Student: The site on bacterial HspQ mixes exposed aromatic and aliphatic side chains with acidic groups and polar loops. How does a nanobody cover the greasy parts while satisfying the polar ones?

The target is: MIFHLGQIVEHVRFGYRGVVYHCDEEFSLTEEWYDEMAKSKPPKNKPWYGVLVHGSNSATYVAQRHLTLSRNKSRIEHPDVVYYFDEFDGFEYRPRQLN

The starting nanobody is: QVQLVESGGGLVQAGGSLTLSCVASGRTSSIYAMGWFRQAPGKEREFVAAINLNLDIINYADSVKGRFTISRDDAKNTVYLQMNSLKPEETAVYYCAAVLRFTTVRFPENYDYWGQGTQVTVSS

Predicted complex (target, then binder):
């Protein structure tokens, strides 16, 4: 896996920024989702990431090849950031301690 | 194409417990997440708990953490909400909701399918 929880990333095609809040070593949604949403057919046997999208209340599920680290390290404006992260160091977010 | 039916509501004394159930039918294999919301009279519908069925991610509202537990039984297409140490301010209609697309789980507008609701009344 190239990315980890709390990293600020950018979608290489659509240009939106977000913070990684979920990491899978391989594609972990349904085949129906893949057929409908993953039109470019990214490899399923590589990492996929959940991303909280800056400036929205939405999230995306994105293949590793479609993400890069964002050069813009500004905070991610998303209402769920506080529920997944407890600290921002000016560079990336720290995941909240879970049970 | 997804139907949700809640049950298990009722009258309980403050400090008591209830378990709510939500049975899903229809395109249940396509459900990404299921959540519980509640609405007290004159208030907005608020998030309680949610579970991502593919990724085993669980979220709770801060007001219920440590007292409420969401769980699932995939064989029965059922999600449960165990509510312990209930408070009078938790009196509300509790709704089950489901979404088939990847999204965050705390906002009601992100859910496409809703149950009819079940009344929970917590007496002081």
């Amino acid at each position: 896996m190239i990315f980890h929880l709390g990293q600020i990333v950018e979608h290489v095609r659509f240009g939106y920024r977000g913070v990684v809040y979920h990491c899978d070593e391989e594609f972990s949604l349904t085949e129906e989702w893949y057929d409908e949403m993953a039109k470019s057919k990214p490899p399923k046997n590589k990492p996929w990431y959940g991303v909280l999208v800056h400036g929205s209340n939405s999230a995306t599920y994105v293949a590793q090849r479609h993400l890069t680290l964002s050069r813009n390290k500004s905070r991610i404006e998303h209402p769920d950031v506080v529920y997944y992260f407890d600290e921002f160091d000016g560079f990336e977010y720290r995941p909240r301690q879970l049970n | 194409q997804v139907q949700l039916v809640e049950s298990g509501g009722g009258l309980v004394q403050a400090g008591g417990s209830l378990t709510l159930s939500c049975v899903a039918s229809g395109r249940t294999s396509s459900i990404y997440a299921m959540g519980w919301f509640r609405q007290a009279p004159g208030k907005e519908r608020e998030f309680v708990a949610a579970i991502n069925l593919n990724l085993d991610i669980i979220n709770y509202a801060d007001s219920v953490k440590g007292r409420f537990t969401i769980s699932r039984d995939d064989a029965k297409n059922t999600v449960y909400l165990q509510m312990n140490s209930l408070k009078p301010e938790e009196t509300a209609v509790y709704y089950c909701a489901a979404v088939l697309r990847f999204t965050t789980v705390r906002f009601p507008e992100n859910y496409d399918y809703w149950g009819q609701g079940t009344q929970v009344t917590v007496s002081s």

Tutor: Take the mutations in turn, comparing each variant with the current lead, initially the starting nanobody. Every structure and outcome here is computed, and none is measured. Numbering runs sequentially along each chain, without an antibody scheme.

Student: The binder's Leu55, in CDR2, rests on the target's His22, Ser28 and Leu29. Phe102, in CDR3, lies against the target's Tyr21, Leu29, Gly50 and the Ala59–Tyr61 strand. Would L55F/F102P be a gain or a loss?

Tutor: A predicted loss, with no reliable placement of the binder. Proline removes a broad aromatic surface and constrains the backbone, but the extra bulk at 55 could also be responsible.

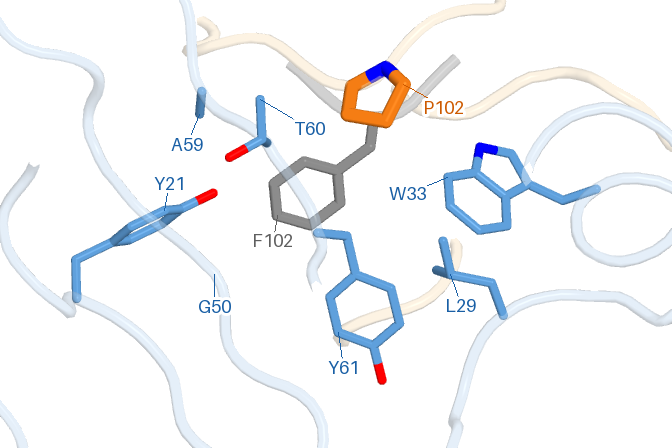
F102P beside the target's Tyr21, Leu29 and Tyr61, with the old side chain gray, the new one orange and target residues blue. Here and below, any dashes link polar atoms that lie close in one sampled model; some don't hold up in repeat predictions, and the text doesn't count them.

Student: Asn110, in CDR3, hydrogen-bonds to the backbone of the target's Asn57. What does N110F do to affinity?

Tutor: It reduces predicted affinity and leaves the binding mode uncertain. Phenylalanine's ring cannot make that hydrogen bond, which may explain it.

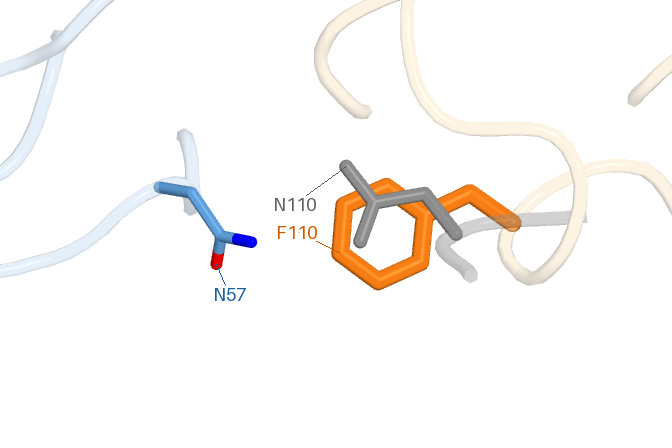
N110F with the target's Asn57.

Student: Thr103, in CDR3, only grazes the target's Tyr21 and Ala59. Does T103Y reduce binding?

Tutor: Yes, in the prediction, and no convincing complex emerges. Light contact need not mean there is room for a large ring.

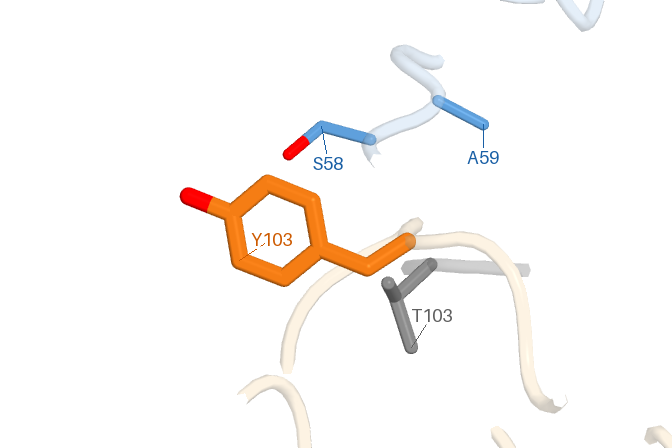
T103Y near the target's Ser58 and Ala59.

Student: Take the binder's Phe102, on the Tyr61 strand, together with lightly engaged Thr103. What happens to binding in the F102P/T103S variant?

Tutor: It is predicted to fall sharply, with no dependable pose. Proline is again a suspect, though losing threonine's methyl group may contribute.

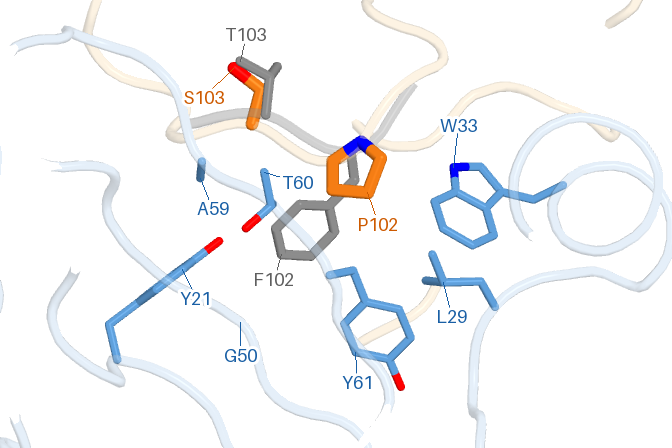
F102P/T103S near the target's Tyr21, Ala59 and Tyr61.

Student: Glu109, in CDR3, just brushes the target's Asn57. What happens when the binder carries E109W?

Tutor: Predicted binding stays about level, so the current lead stands. Tryptophan lies against the target's Asn57 and Pro79, but Phe102 loses the target's Leu29 and Asn110 loses its backbone hydrogen bond. The gains and losses may cancel.

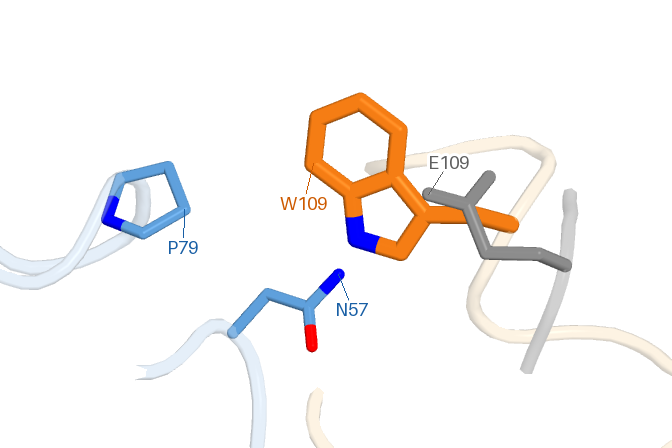
E109W with the target's Asn57 and Pro79.

Student: Ser30, in CDR1, hydrogen-bonds to Glu32 in a target helix. Would S30N be a gain or a loss?

Tutor: Neither, by prediction, and it is not kept. Asparagine retains the bond and adds some packing against Glu32. Either small donor seems to suit this carboxylate.

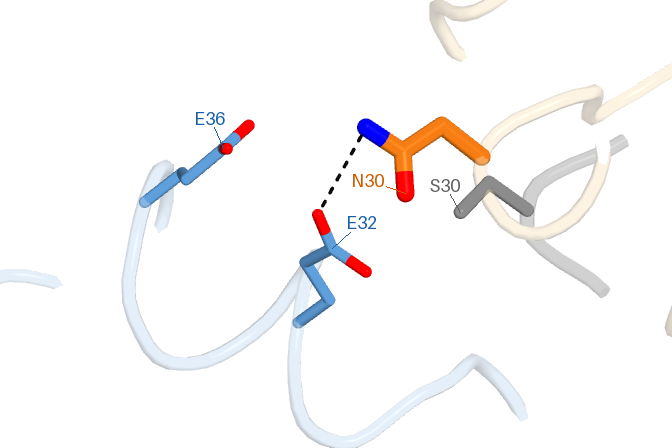
S30N near the target's Glu32 and Glu36.

Student: Thr104, in CDR3, sits against the target's His78 and Asp80, hydrogen-bonding to Asp80 and the Asn57 backbone. What does T104I do to affinity?

Tutor: It greatly reduces predicted affinity, and the docking becomes unreliable. Isoleucine keeps the branching but replaces the hydroxyl with a larger, greasy group, probably a poor match for these polar partners.

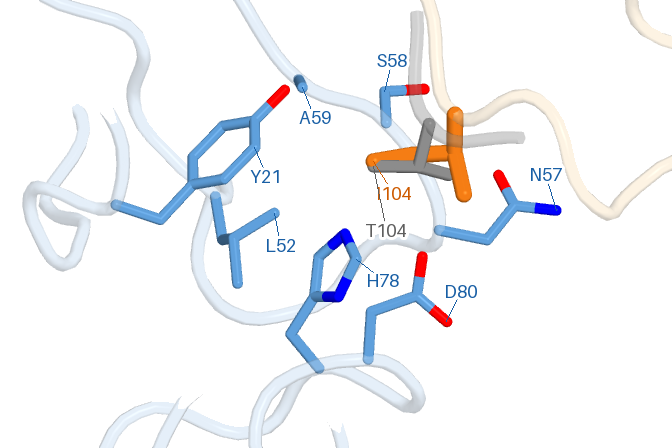
T104I among the target's Asn57, His78 and Asp80.

Student: Back to the binder's Leu55, on the target's His22, Ser28 and Leu29. Does L55N reduce binding?

Tutor: No, predicted binding holds, though the current lead stays. Asparagine only skims His22, and the binder's Ile57 loses that histidine. This packing appears dispensable here.

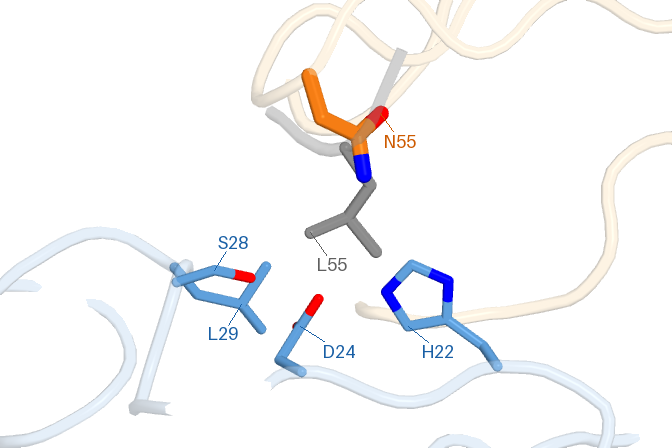
L55N near the target's His22, Ser28 and Leu29.

Student: Arg106, in CDR3, leans on the target's helical Tyr83. What happens to binding in the R106K variant?

Tutor: It is expected to go down, with no well-defined complex. Lysine keeps the charge, so arginine's reach or its flat guanidinium group, well suited to aromatic rings, may be what matters.

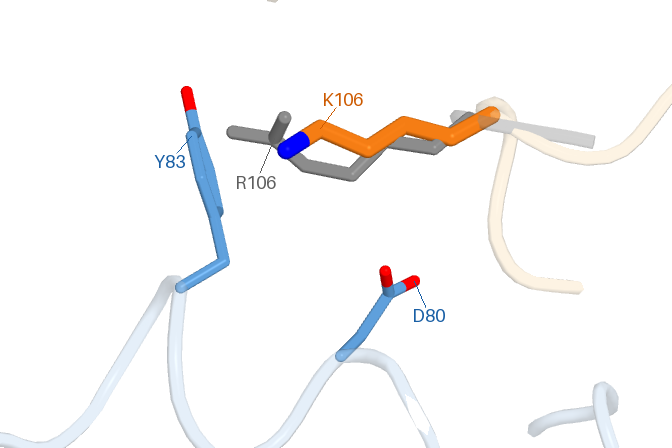
R106K near the target's Asp80 and Tyr83.

Student: The binder's Ile57, in CDR2, touches the target's His22. What happens when it carries I57T?

Tutor: Modelled binding stays about level, and the mutation is set aside. Threonine makes no lasting target contact, again suggesting that packing on His22 contributes little.

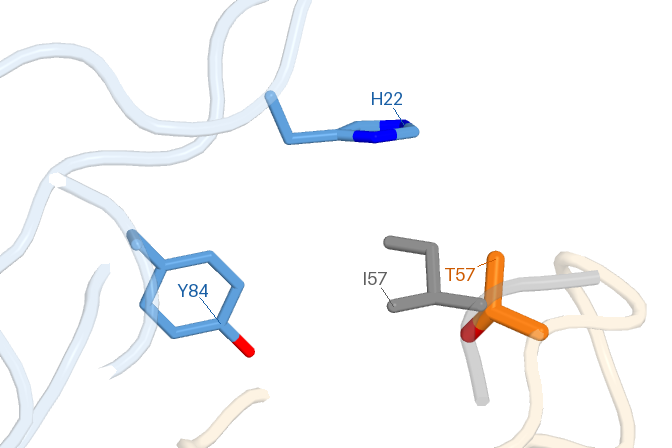
I57T near the target's His22 and Tyr84.

Student: The binder's Thr104 bonds to the target's Asn57 and Asp80, while Arg106 meets Tyr83. Would T104R/R106Y be a gain or a loss?

Tutor: A large predicted loss, without a trustworthy pose. Arginine near an aspartate sounds attractive, but may not fit where threonine does. Both positions also suffer when mutated singly, so the blame cannot be assigned.

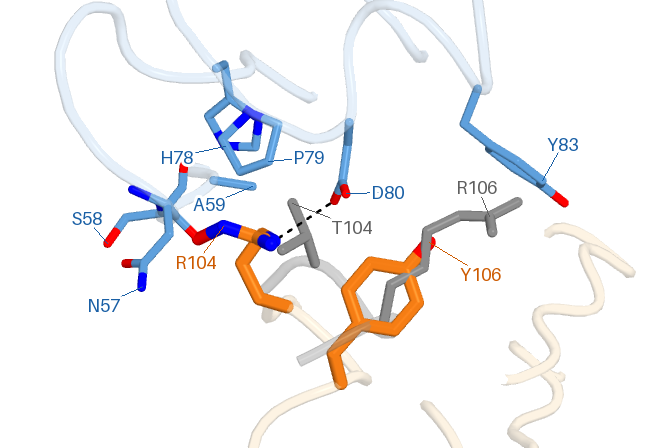
T104R/R106Y near the target's Asn57, Asp80 and Tyr83.

Student: The binder's Phe102 covers the patch around the target's Tyr21, Leu29 and Tyr61. What does F102L do to affinity?

Tutor: It reduces predicted affinity severely, and the binder finds no clear placement. Leucine is hydrophobic too, so greasiness alone seems insufficient; shape may matter.

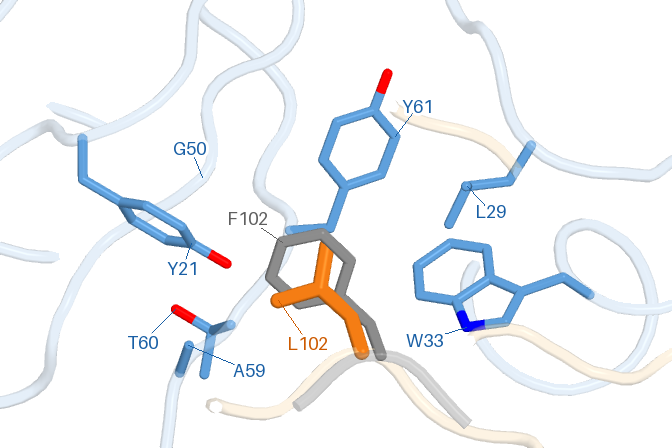
F102L among the target's Tyr21, Leu29 and Tyr61.

Student: Besides Phe102 on that patch, CDR3 has Phe107 against the target's Asn57 and Pro79. Does F102T/F107I reduce binding?

Tutor: Yes, predicted binding drops steeply and the pose is unresolved. Two rings disappear together and a hydroxyl enters a largely nonpolar patch, so either mutation could be responsible.

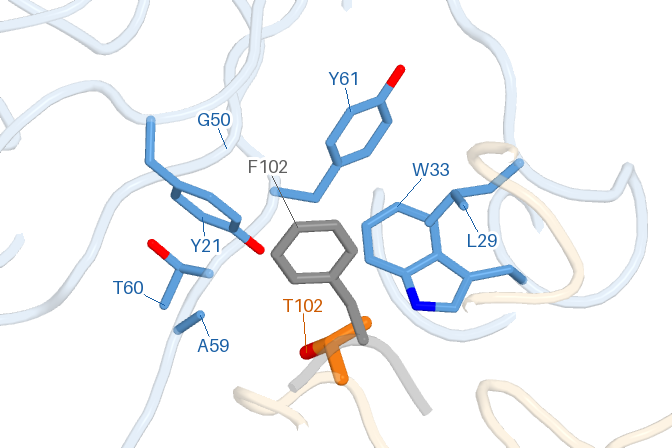
F102T near the target's Tyr21, Leu29 and Tyr61.

Student: Asn54, in CDR2, rests against the target's Leu29. What happens to binding in the N54V variant?

Tutor: It is predicted to stay put, leaving the current lead in place. Valine still meets Leu29, while the binder's Ile57 loses the target's His22. The amide seems unnecessary here.

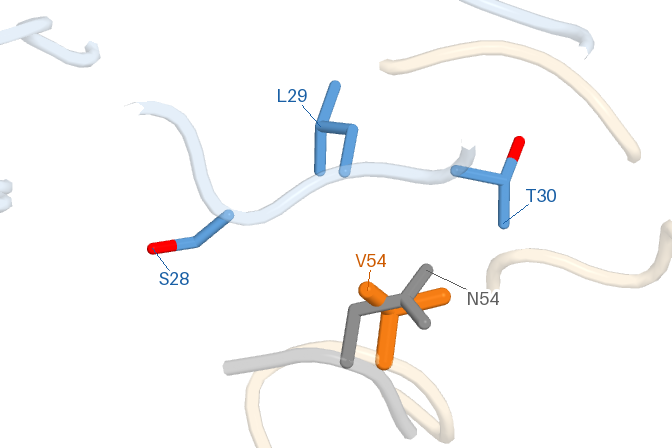
N54V beside the target's Ser28, Leu29 and Thr30.

Student: Asp56, in CDR2, has no persistent target contact, and Phe107 lies on the target's Asn57 and Pro79. What happens when the binder carries D56G/F107Y?

Tutor: Predicted binding improves greatly, and this becomes the current lead. Tyr107 keeps those contacts and adds packing and a hydrogen bond to the target's Asp80. Thr104 gives up its own bond to Asp80, and the binder's Ile57 loses the target's His22.

The new hydroxyl is an appealing explanation. However, Gly56, though also without steady contact, removes a charge and frees the backbone, so the credit belongs to the pair.

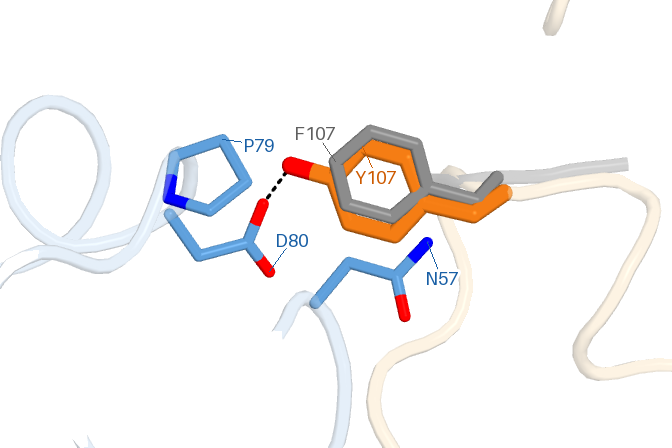
F107Y with the target's Asn57, Pro79 and Asp80.

Student: In this lead, the binder's Phe102 still covers the Tyr61 patch, and Asn110 bonds to the target's Asn57 backbone. Would F102P/N110D be a gain or a loss?

Tutor: A heavy predicted loss, with no credible docking. Proline may distort CDR3, and aspartate lacks asparagine's side-chain donor. Their effects cannot be separated.

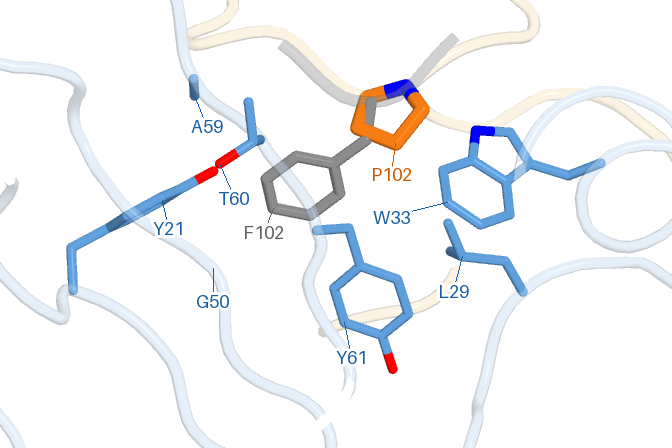
F102P near the target's Tyr21, Ala59 and Tyr61.

Student: Consider the binder's Phe102 alone, spanning the target's Tyr21, Leu29, Gly50 and Ala59–Tyr61. What does F102V do to affinity?

Tutor: It raises predicted affinity, and joins D56G/F107Y in the current lead. Valine nestles against the target's Trp33, Thr60 and Tyr61. The binder's Leu55 picks up contact with the target's Ser28, Leu29 and Tyr61, while Thr104 leaves Asp80.

A compact, nonpolar branch may let the loops settle differently. Leucine and the similarly shaped threonine appear only in variants without D56G/F107Y, so valine's advantage may depend on that background.

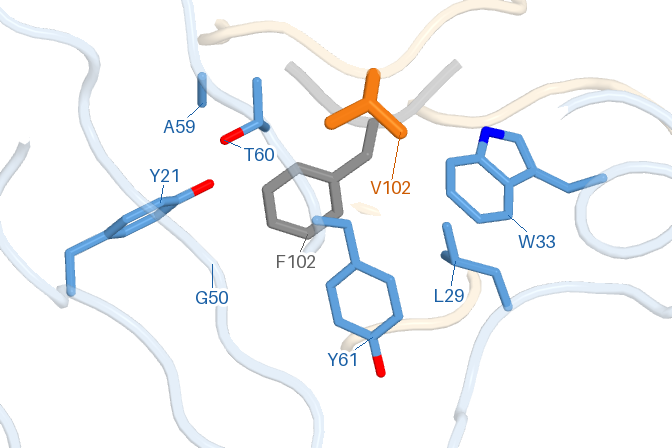
F102V among the target's Trp33, Thr60 and Tyr61.

Student: The binder's Tyr107 lies along the target's Asn57, Pro79 and Asp80, hydrogen-bonding to the last. Does Y107S reduce binding?

Tutor: Yes, by prediction. Serine holds no steady target contact. The binder also loses hydrogen bonds from Thr103 to the target's Ser58 and from Glu109 to Asn57, plus Thr104's packing on Asn57. The ring probably both positions the hydroxyl and braces the loop.

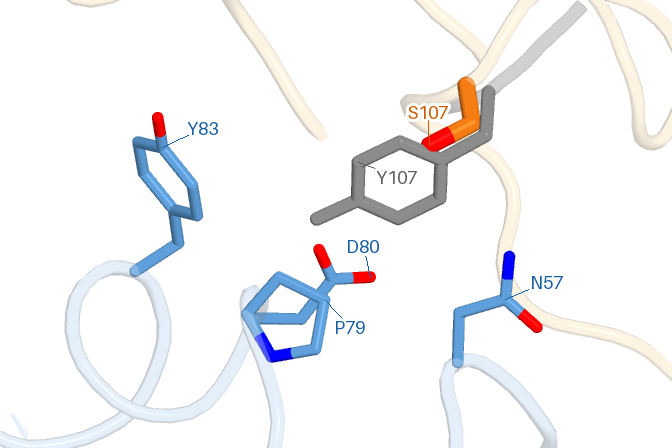
Y107S near the target's Asn57, Pro79 and Asp80.

Student: The binder's Arg106 still leans on the target's Tyr83. What happens to binding in the R106N variant?

Tutor: It is expected to fall sharply, and the pose becomes doubtful. Asparagine is short and neutral. Together with lysine's result, this suggests a need for arginine's combination of length, charge and flatness.

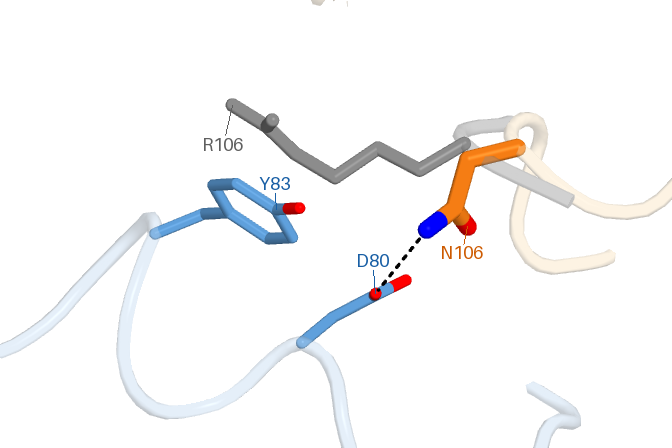
R106N near the target's Asp80 and Tyr83.

Student: Which design comes out best?

Tutor: The one carrying D56G/F102V/F107Y, predicted to bind far better than the start, with a confidently modelled interface.

Its sequence is: QVQLVESGGGLVQAGGSLTLSCVASGRTSSIYAMGWFRQAPGKEREFVAAINLNLGIINYADSVKGRFTISRDDAKNTVYLQMNSLKPEETAVYYCAAVLRVTTVRYPENYDYWGQGTQVTVSS

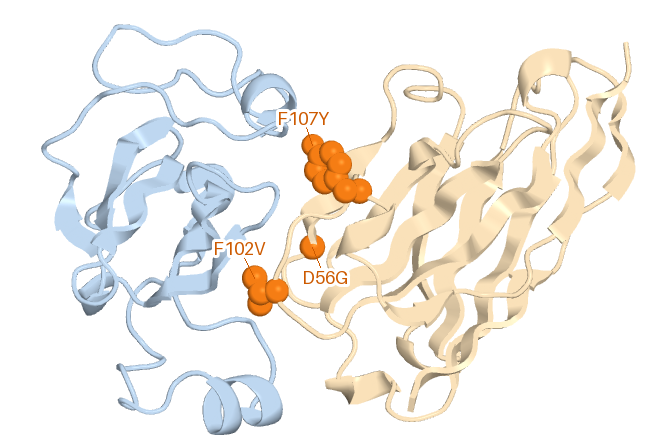
The final complex, with the target pale blue, the binder pale orange and side chains that differ from the start as orange spheres.

Student: So what does this target want from a binder?

Tutor: The predictions favor an interface carried by CDR3. They favor tyrosine at 107, accompanied by Gly56, reaching the target's Pro79 and Asp80. In that setting, compact, nonpolar Val102 suits the target's Trp33, Thr60 and Tyr61. Arg106 is preferred against Tyr83, and the small polar Thr103, Thr104 and Asn110 supply hydrogen bonds to the target's Asn57–Ser58 loop.

Binder positions 30, 54, 55, 57 and 109 tolerate the single mutations tried, with no predicted benefit. The predictions argue against bulky replacements at 103, 104 and 110, replacing Arg106, or shrinking Tyr107 to serine. At 102, leucine fares badly in the starting background, as does every combination containing proline.